A tyrosine stands out at the start of a helix in the target, mitochondrial glutaredoxin-2 from Eumetazoa. Beside it lie a proline, a cysteine and a methionine, forming a largely nonpolar patch with lysines around its rim. The binder is a nanobody, numbered sequentially along its chain rather than by an antibody scheme.

Target sequence: MGKEQARKIVEEAITKDKVVVFSKTYCPYCKMAKGSLDKVGAKYVVIELDNRNDGGAIQDALAEITGARTVPRVFISGKCIGGGSETQNLEKSGQLATMVA

Starting nanobody: EVQLVESGGGLVQPGGSLRLSCAASGFTSSLDIMGWFRQAPGQEREFVALILLRPDYTDYSDSAKGRFTISRDNAKNTVYLQMNSLKPEDTGVYFCAATLGETSEFIEESIDYWGQGTQVTVSS

Here is the predicted structure of the unmutated complex.
């Protein structure tokens, strides 16, 4: 998988849907982020990188776009808000509900 | 280096309770996730419960949900597993497990440190 193709996949996904979570299915921080989004009633799209052959290339593209290769990578309105800890902090402060509304 | 020491195992009747402890020592500031796996004779180790050490989050296997509670005491670098409503199928060796802060997984292959294990036997 070329870097250009993986970057295109990320850019298309975060443009198409308001809330996008790049994730791995058994990642605890990923489950935590999804839980925070659920609590505020968000509708979000999940891309499970461990279920894809190009998952590693997508993680590399995420590192270039956001500065972090780790999952979860959470996007709202095309902007990365961070990972699981950042998402939970926004949820606890009430800001996440506003951002996804 | 990190060392994990479990305690609290024993023999208990069905419906009973046990509380397991896992004390972490050494360079514990780099630990990210702690939790418990268990192994019945002739079986692979299976996930039971985890707790994230920095954010407020716990998770459980389907068989543990509603019966087991994982918690921690940050002042003592200790994680606990309260096991209620124990069944014979809960019998096995319970291992404390910990990961360093780089992993996004809590599976047997990703564990950086294991305890020695403590035996839990649930029998009439």
């Amino acid at each position: 998988m070329g870097k250009e193709q993986a970057r295109k996949i990320v850019e298309e996904a975060i443009t198409k849907d308001k809330v996008v979570v790049f994730s791995k299915t058994y990642c605890p921080y990923c489950k935590m982020a999804k839980g925070s989004l659920d609590k505020v009633g968000a509708k979000y799209v999940v891309i499970e990188l461990d279920n894809r052959n190009d998952g590693g290339a997508i993680q590399d593209a995420l590192a270039e776009i956001t500065g972090a290769r780790t999952v979860p990578r959470v996007f709202i309105s095309g902007k990365c808000i961070g990972g699981g800890s950042e998402t939970q902090n926004l949820e606890k402060s009430g800001q996440l509900a506003t951002m996804v509304a | 280096e990190v060392q994990l020491v479990e305690s609290g195992g024993g023999l208990v009747q069905p419906g009973g309770s046990l509380r397991l402890s896992c004390a972490a020592s050494g360079f514990t500031s780099s630990l990210d996730i702690m939790g418990w796996f268990r192994q019945a004779p002739g079986q692979e180790r299976e996930f039971v419960a985890l707790i994230l050490l920095r954010p407020d989050y716990t998770d459980y296997s389907d068989s543990a949900k509603g019966r087991f509670t994982i918690s921690r005491d940050n002042a003592k670098n200790t994680v606990y597993l309260q096991m209620n409503s124990l069944k014979p199928e809960d019998t096995g060796v319970y291992f404390c497990a910990a990961t360093l802060g780089e992993t996004s997984e809590f599976i047997e292959e990703s564990i950086d440190y294991w305890g020695q294990g403590t035996q839990v036997t649930v029998s009439s």

Every structure and every effect on binding described here is computed, and none is measured. In each round a script makes replacements in the incumbent, the best design so far, within its binding loops CDR1, CDR2 and CDR3.

## Round 1

What does D32R/L52F do, with one replacement in CDR1 and one in CDR2?

Predicted binding is sharply reduced. In the starting nanobody, D32 hydrogen-bonds to target Y29, and both D32 and L52 rest against that tyrosine. The variant has no reliable placement on the target, so crowding by the two larger side chains is only a possible explanation.

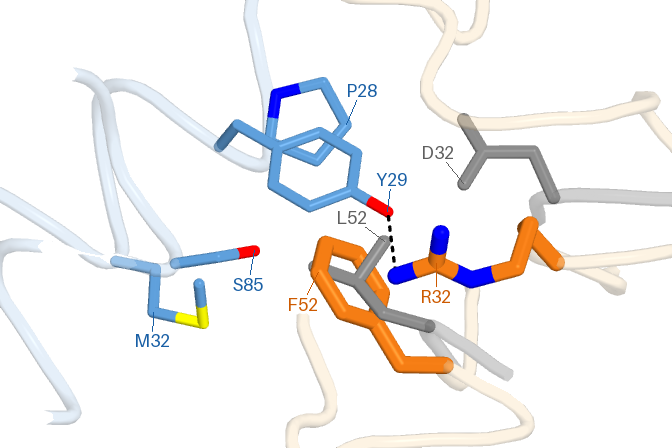
Binder D32R/L52F near target P28, Y29 and M32, with old side chains gray, new ones orange and target residues blue. The close-ups each come from a single predicted structure, whose polar contacts are dashed; the description keeps to bonds found in a majority of the models.

## Round 2

How does Y57F/E105R, in CDR2 and CDR3, fare?

The modelled interface improves, and both replacements are carried forward. Binder F57 covers target P28, K31 and M32 as the tyrosine did, and R105 takes over the glutamate's contact with target Y26. Shedding a hydroxyl may suit the nonpolar patch, but the unchanged contacts do not reveal which replacement helps.

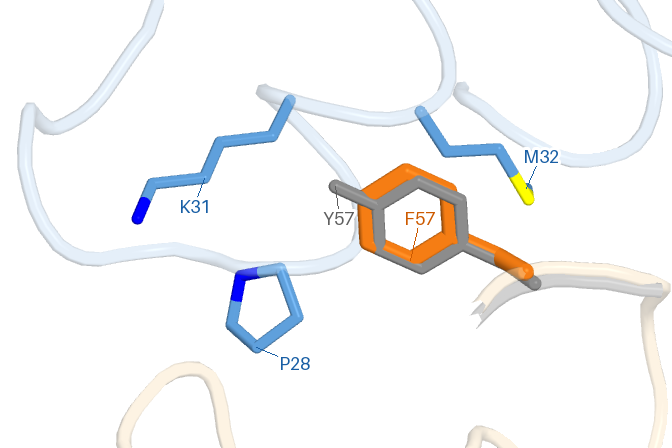
Binder Y57F beside target P28, K31 and M32.

## Round 3

What follows from L52P/F57D in CDR2?

The pair is predicted to destabilize the complex severely. The incumbent's L52 touches target Y29 while F57 spans the neighbouring patch, but the variant cannot be placed with confidence. Proline may distort the loop, and aspartate would bring a charge onto a largely nonpolar surface.

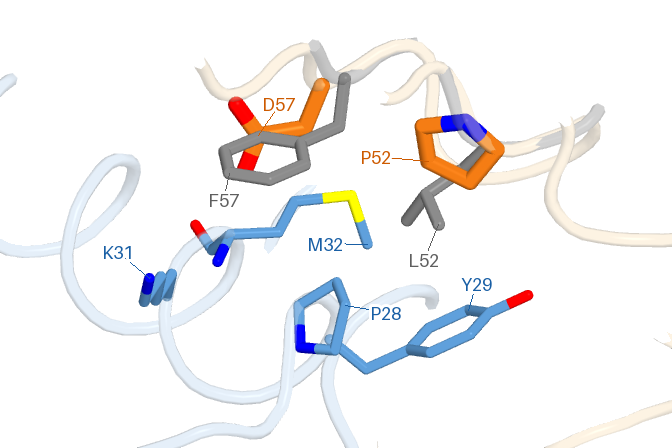
Binder L52P/F57D, overlaid on the incumbent's pose, with target P28, Y29, K31 and M32.

## Round 4

Does D59E/D112K, in CDR2 and CDR3, make a difference?

Predicted affinity is higher, making this the new incumbent. Binder E59 keeps the aspartate's salt bridge to target K31 and, being one carbon longer, also lies against that lysine. Position 112 has no lasting target contact before or after, so E59 is the likelier contributor, though it is not tested alone.

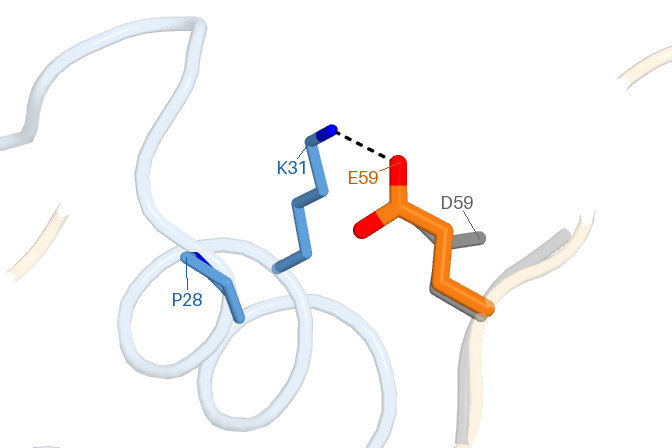
Binder D59E next to target P28 and K31.

## Round 5

Where does L52R/D56N leave the design?

The modelled interface deteriorates badly. In the incumbent's CDR2, L52 meets target Y29, while D56 forms a backbone hydrogen bond with target Q88 and a salt bridge with target K92. No trustworthy arrangement emerges for the variant, perhaps because it adds charge at a nonpolar contact and removes it from an ion pair.

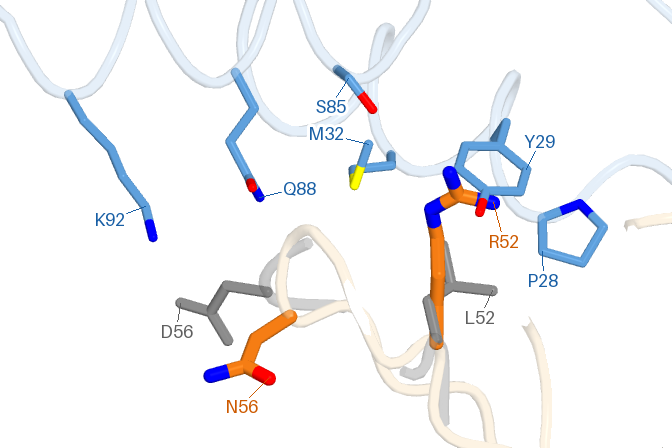
Binder L52R/D56N, superimposed on the incumbent's pose, with target Y29, M32, Q88 and K92.

## Round 6

What comes of P55G/S104D, in CDR2 and CDR3?

Predicted binding is improved, and the incumbent takes on both replacements. Binder S104 touched target C27; D104 keeps that contact, reaches target V71 and forms a salt bridge with target K24.

Meanwhile, G55 gives up the proline's packing against target Y29 and M32. Yet binder D32 and R54 gain backbone hydrogen bonds to that tyrosine, and L52 reaches the methionine. Glycine may let the loop settle closer, although its share cannot be separated from that of the new charge pair.

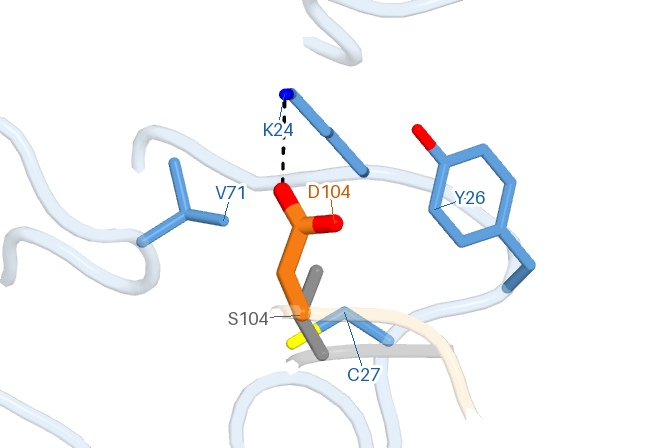
Binder S104D among target K24, Y26, C27 and V71.

## Round 7

How does the design respond to R54G/D56K in CDR2?

Predicted affinity is much lower. Binder R54 lay against target Y29 and made backbone hydrogen bonds with it and target S85, whereas glycine holds no steady contact. K56 only grazes target Q88 and K92, plausibly because like charges now meet where a salt bridge stood. Binder D32 also loses its backbone bond to the tyrosine.

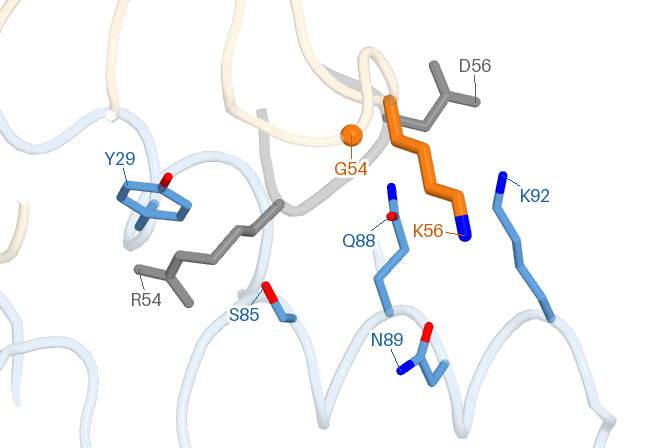
Binder R54G/D56K facing target Y29, S85, Q88 and K92.

## Round 8

What about D32S/G55A, in CDR1 and CDR2?

Predicted binding is reduced. Binder S32 preserves the hydrogen bonding to target Y29 but lacks the aspartate's packing against it. A55 rests on target M32, which glycine only brushed. The lost packing or a less flexible loop may outweigh that added contact.

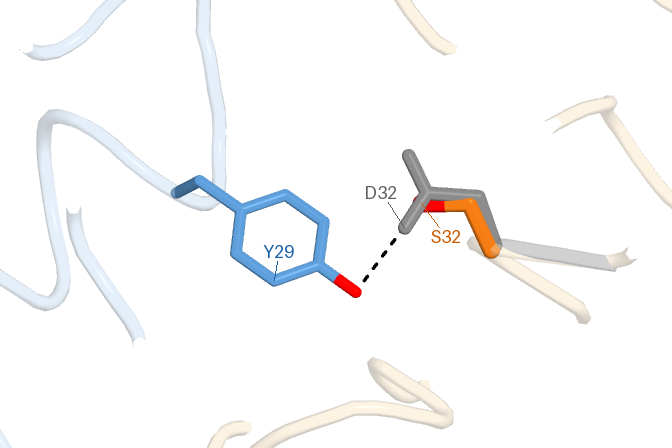
Binder D32S alongside target Y29.

## Round 9

What is the effect of L50G/F57Y in CDR2?

The modelled interface deteriorates greatly. Binder L50 sat against target P28, and glycine has no side chain to fill that space. Y57 touches the same target residues as F57, so the missing leucine is the more visible cause, although the restored hydroxyl may also cost something.

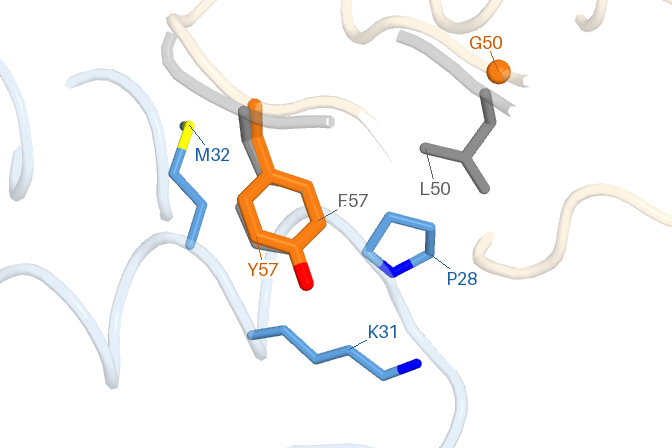
Binder L50G/F57Y with target P28, K31 and M32.

## Round 10

How does E59D/R105E, in CDR2 and CDR3, turn out?

Restoring these two starting residues is predicted to destabilize the complex strongly. Binder D59 retains the salt bridge to target K31 but no longer lies along it. E105 still touches target Y26, while its neighbour D104 loses contact with target C27. Adjacent negative charges might shift CDR3, but these modest changes only partly explain so large a drop.

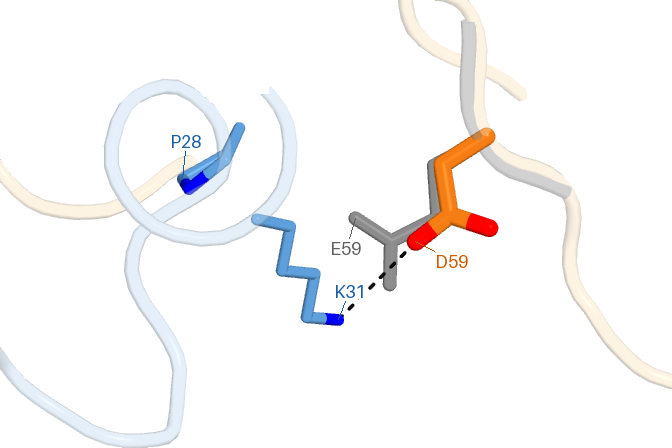
Binder E59D near target P28 and K31.

## Round 11

What happens with L52F/R54G in CDR2?

Predicted affinity is far lower. The incumbent's L52 now nestles among target P28, Y29 and M32, and R54 engages target Y29 and S85. The variant finds no dependable position; a rigid ring may fit poorly where leucine sits, and the arginine is gone as well.

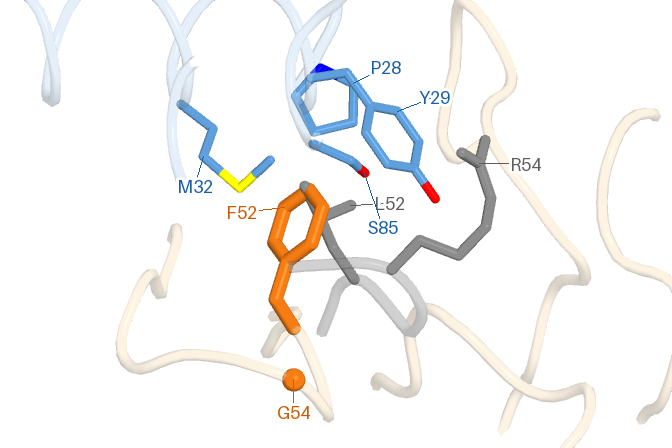
Binder L52F/R54G beside target P28, Y29, M32 and S85.

## Round 12

What if two acids become amides, as in E59N/D104N?

Predicted binding is greatly reduced. Binder N59 scarcely reaches target K31, and N104 stays against target C27 and V71 without the salt bridge to target K24. Asparagine is close to aspartate in shape but neutral, so the result suggests that charge matters at one or both lysines.

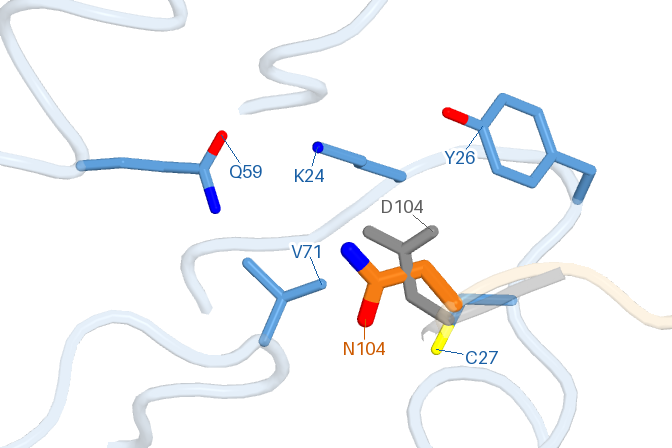
Binder D104N with target K24, Y26, C27 and V71.

## Round 13

How does L53H/G55Y in CDR2 compare with the incumbent?

The modelled interface deteriorates. Binder H53 loses the leucine's faint touch on target Y29, while Y55 adds packing against target Y29, M32 and S85. However, binder D32 and R54 lose their backbone bonds to target Y29, and L52 leaves target P28. The new ring seems to gain its contacts at its neighbours' expense.

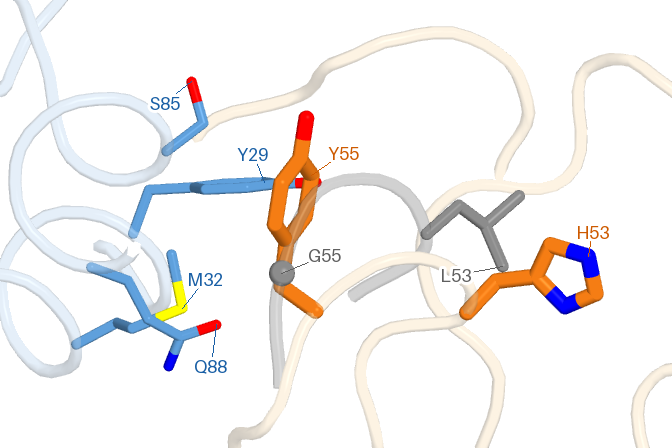
Binder L53H/G55Y near target Y29, M32, S85 and Q88.

## Round 14

What does L50Y/D104I, in CDR2 and CDR3, bring?

Predicted affinity is lower. Binder Y50 still meets target P28, but F57 loses its contact there, and D32 loses a hydrogen bond to target Y29. Nonpolar I104 cannot pair with target K24 and only skims the surface. Binder T103 picks up contacts with target K24 and V71, which may partly compensate.

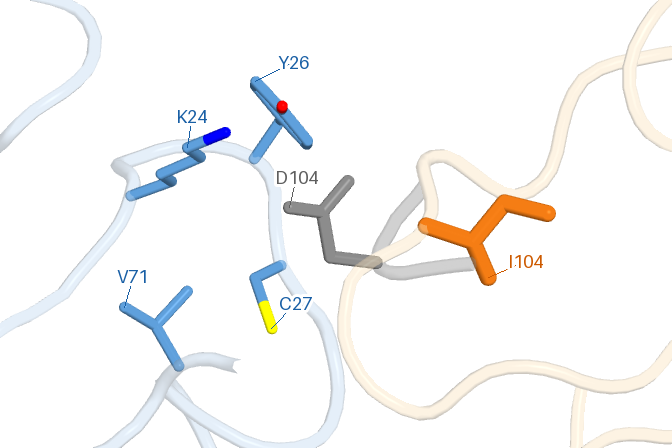
Binder D104I beside target K24, Y26, C27 and V71.

## Round 15

And L52F/R105P, in the same two loops?

These replacements are predicted to destabilize the complex markedly. In the incumbent, L52 occupies the central nonpolar patch and R105 leans on target Y26. The variant's placement is too uncertain to read contacts from; the ring may crowd the patch, and proline may bend CDR3.

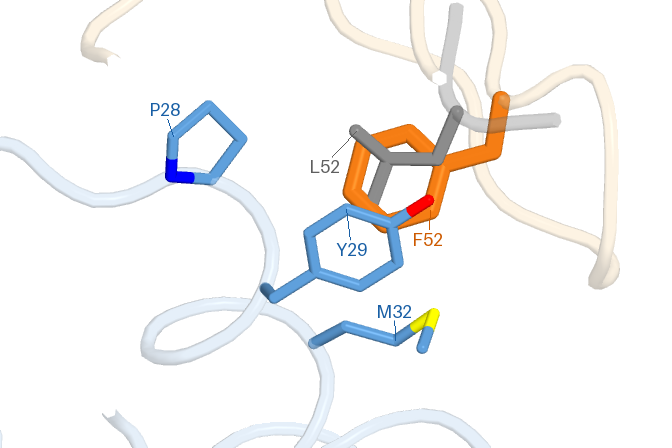
Binder L52F among target P28, Y29 and M32.

## Round 16

What results when R54L/G55R moves an arginine along CDR2?

Predicted binding is reduced. Binder R55 hydrogen-bonds to target S85, Q88 and N89 and touches target M32, but L54 keeps none of the old arginine's contacts. Binder L52 also slips off target P28 and M32, and D32 loses its backbone bond to target Y29. New bonds at the edge apparently fail to repay losses at the centre.

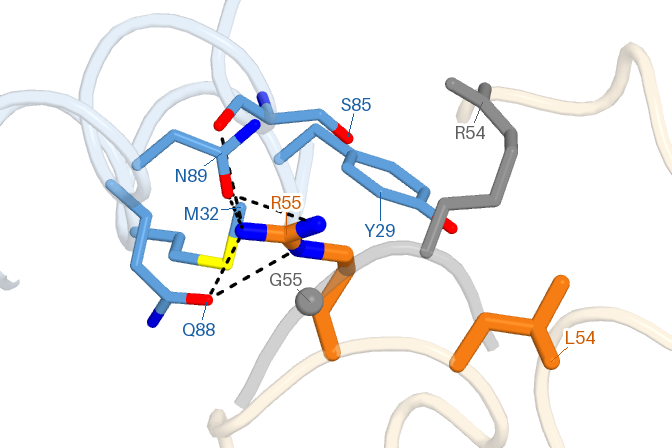
Binder R54L/G55R facing target Y29, M32, S85, Q88 and N89.

## Round 17

How do the adjacent CDR2 replacements L52F/L53K perform?

The modelled interface deteriorates steeply, leaving no credible bound arrangement. Binder L53 only brushed target Y29, whereas L52 sat firmly in the patch. Every variant that replaces L52 shows the same uncertain placement, which implicates that position even though it never changes alone.

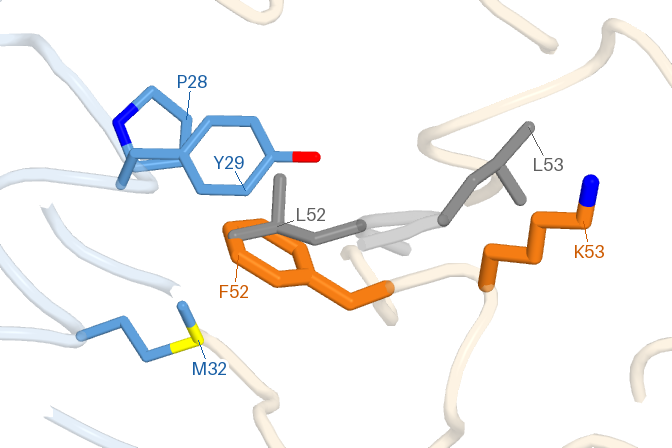
Binder L52F/L53K next to target P28, Y29 and M32.

## Round 18

Where does F57S/D104I, in CDR2 and CDR3, lead?

Predicted affinity is much lower. Binder S57 touches target M32 but loses the ring's contacts with target P28 and K31, and I104 again forfeits the salt bridge to target K24. New contacts from binder D56, E102 and T103 do not appear to compensate. The drop exceeds that of round 14, which shares D104I, suggesting that the ring at 57 matters.

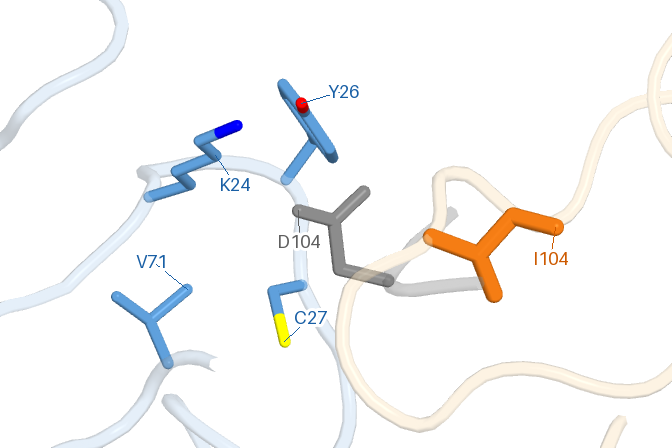
Binder D104I near target K24, Y26, C27 and V71.

## What does this target want from a binder?

The best design is the incumbent from round 6, carrying P55G/Y57F/D59E/S104D/E105R/D112K. Its predicted binding is greatly improved over the start, and its interface is modelled with confidence.

Final nanobody: EVQLVESGGGLVQPGGSLRLSCAASGFTSSLDIMGWFRQAPGQEREFVALILLRGDFTEYSDSAKGRFTISRDNAKNTVYLQMNSLKPEDTGVYFCAATLGETDRFIEESIKYWGQGTQVTVSS

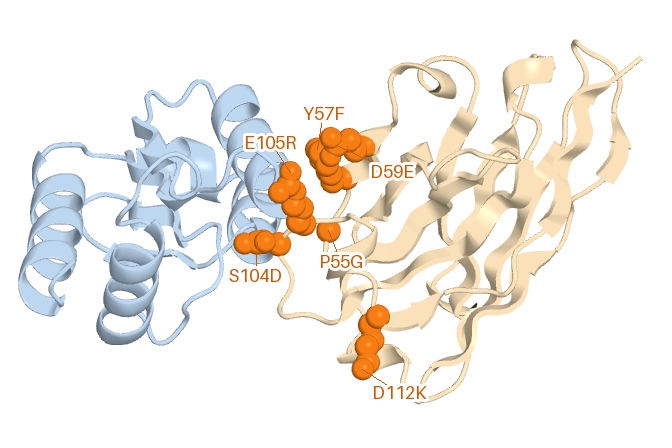
The whole final complex, with the target pale blue, the binder pale orange and side chains that differ from the start as orange spheres.

At the centre, the predictions favor a close nonpolar fit over target P28, Y29 and M32, supplied by leucines at binder positions 50 and 52 and phenylalanine at 57. Binder D32 and R54 hold target Y29 through packing and hydrogen bonds, and glycine at 55 appears to give them room.

At the rim, they favor an acid for each lysine: binder D104 for target K24, binder E59 for target K31 and binder D56 for target K92. Binder R105 rests on target Y26, though its own contribution is unresolved.

Because replacements always come in pairs, these preferences remain inferences. The predictions argue against replacing L52 or R54, shrinking the side chains at 50 or 57, neutralizing or reversing the rim acids, and enlarging position 55, even when that adds contacts.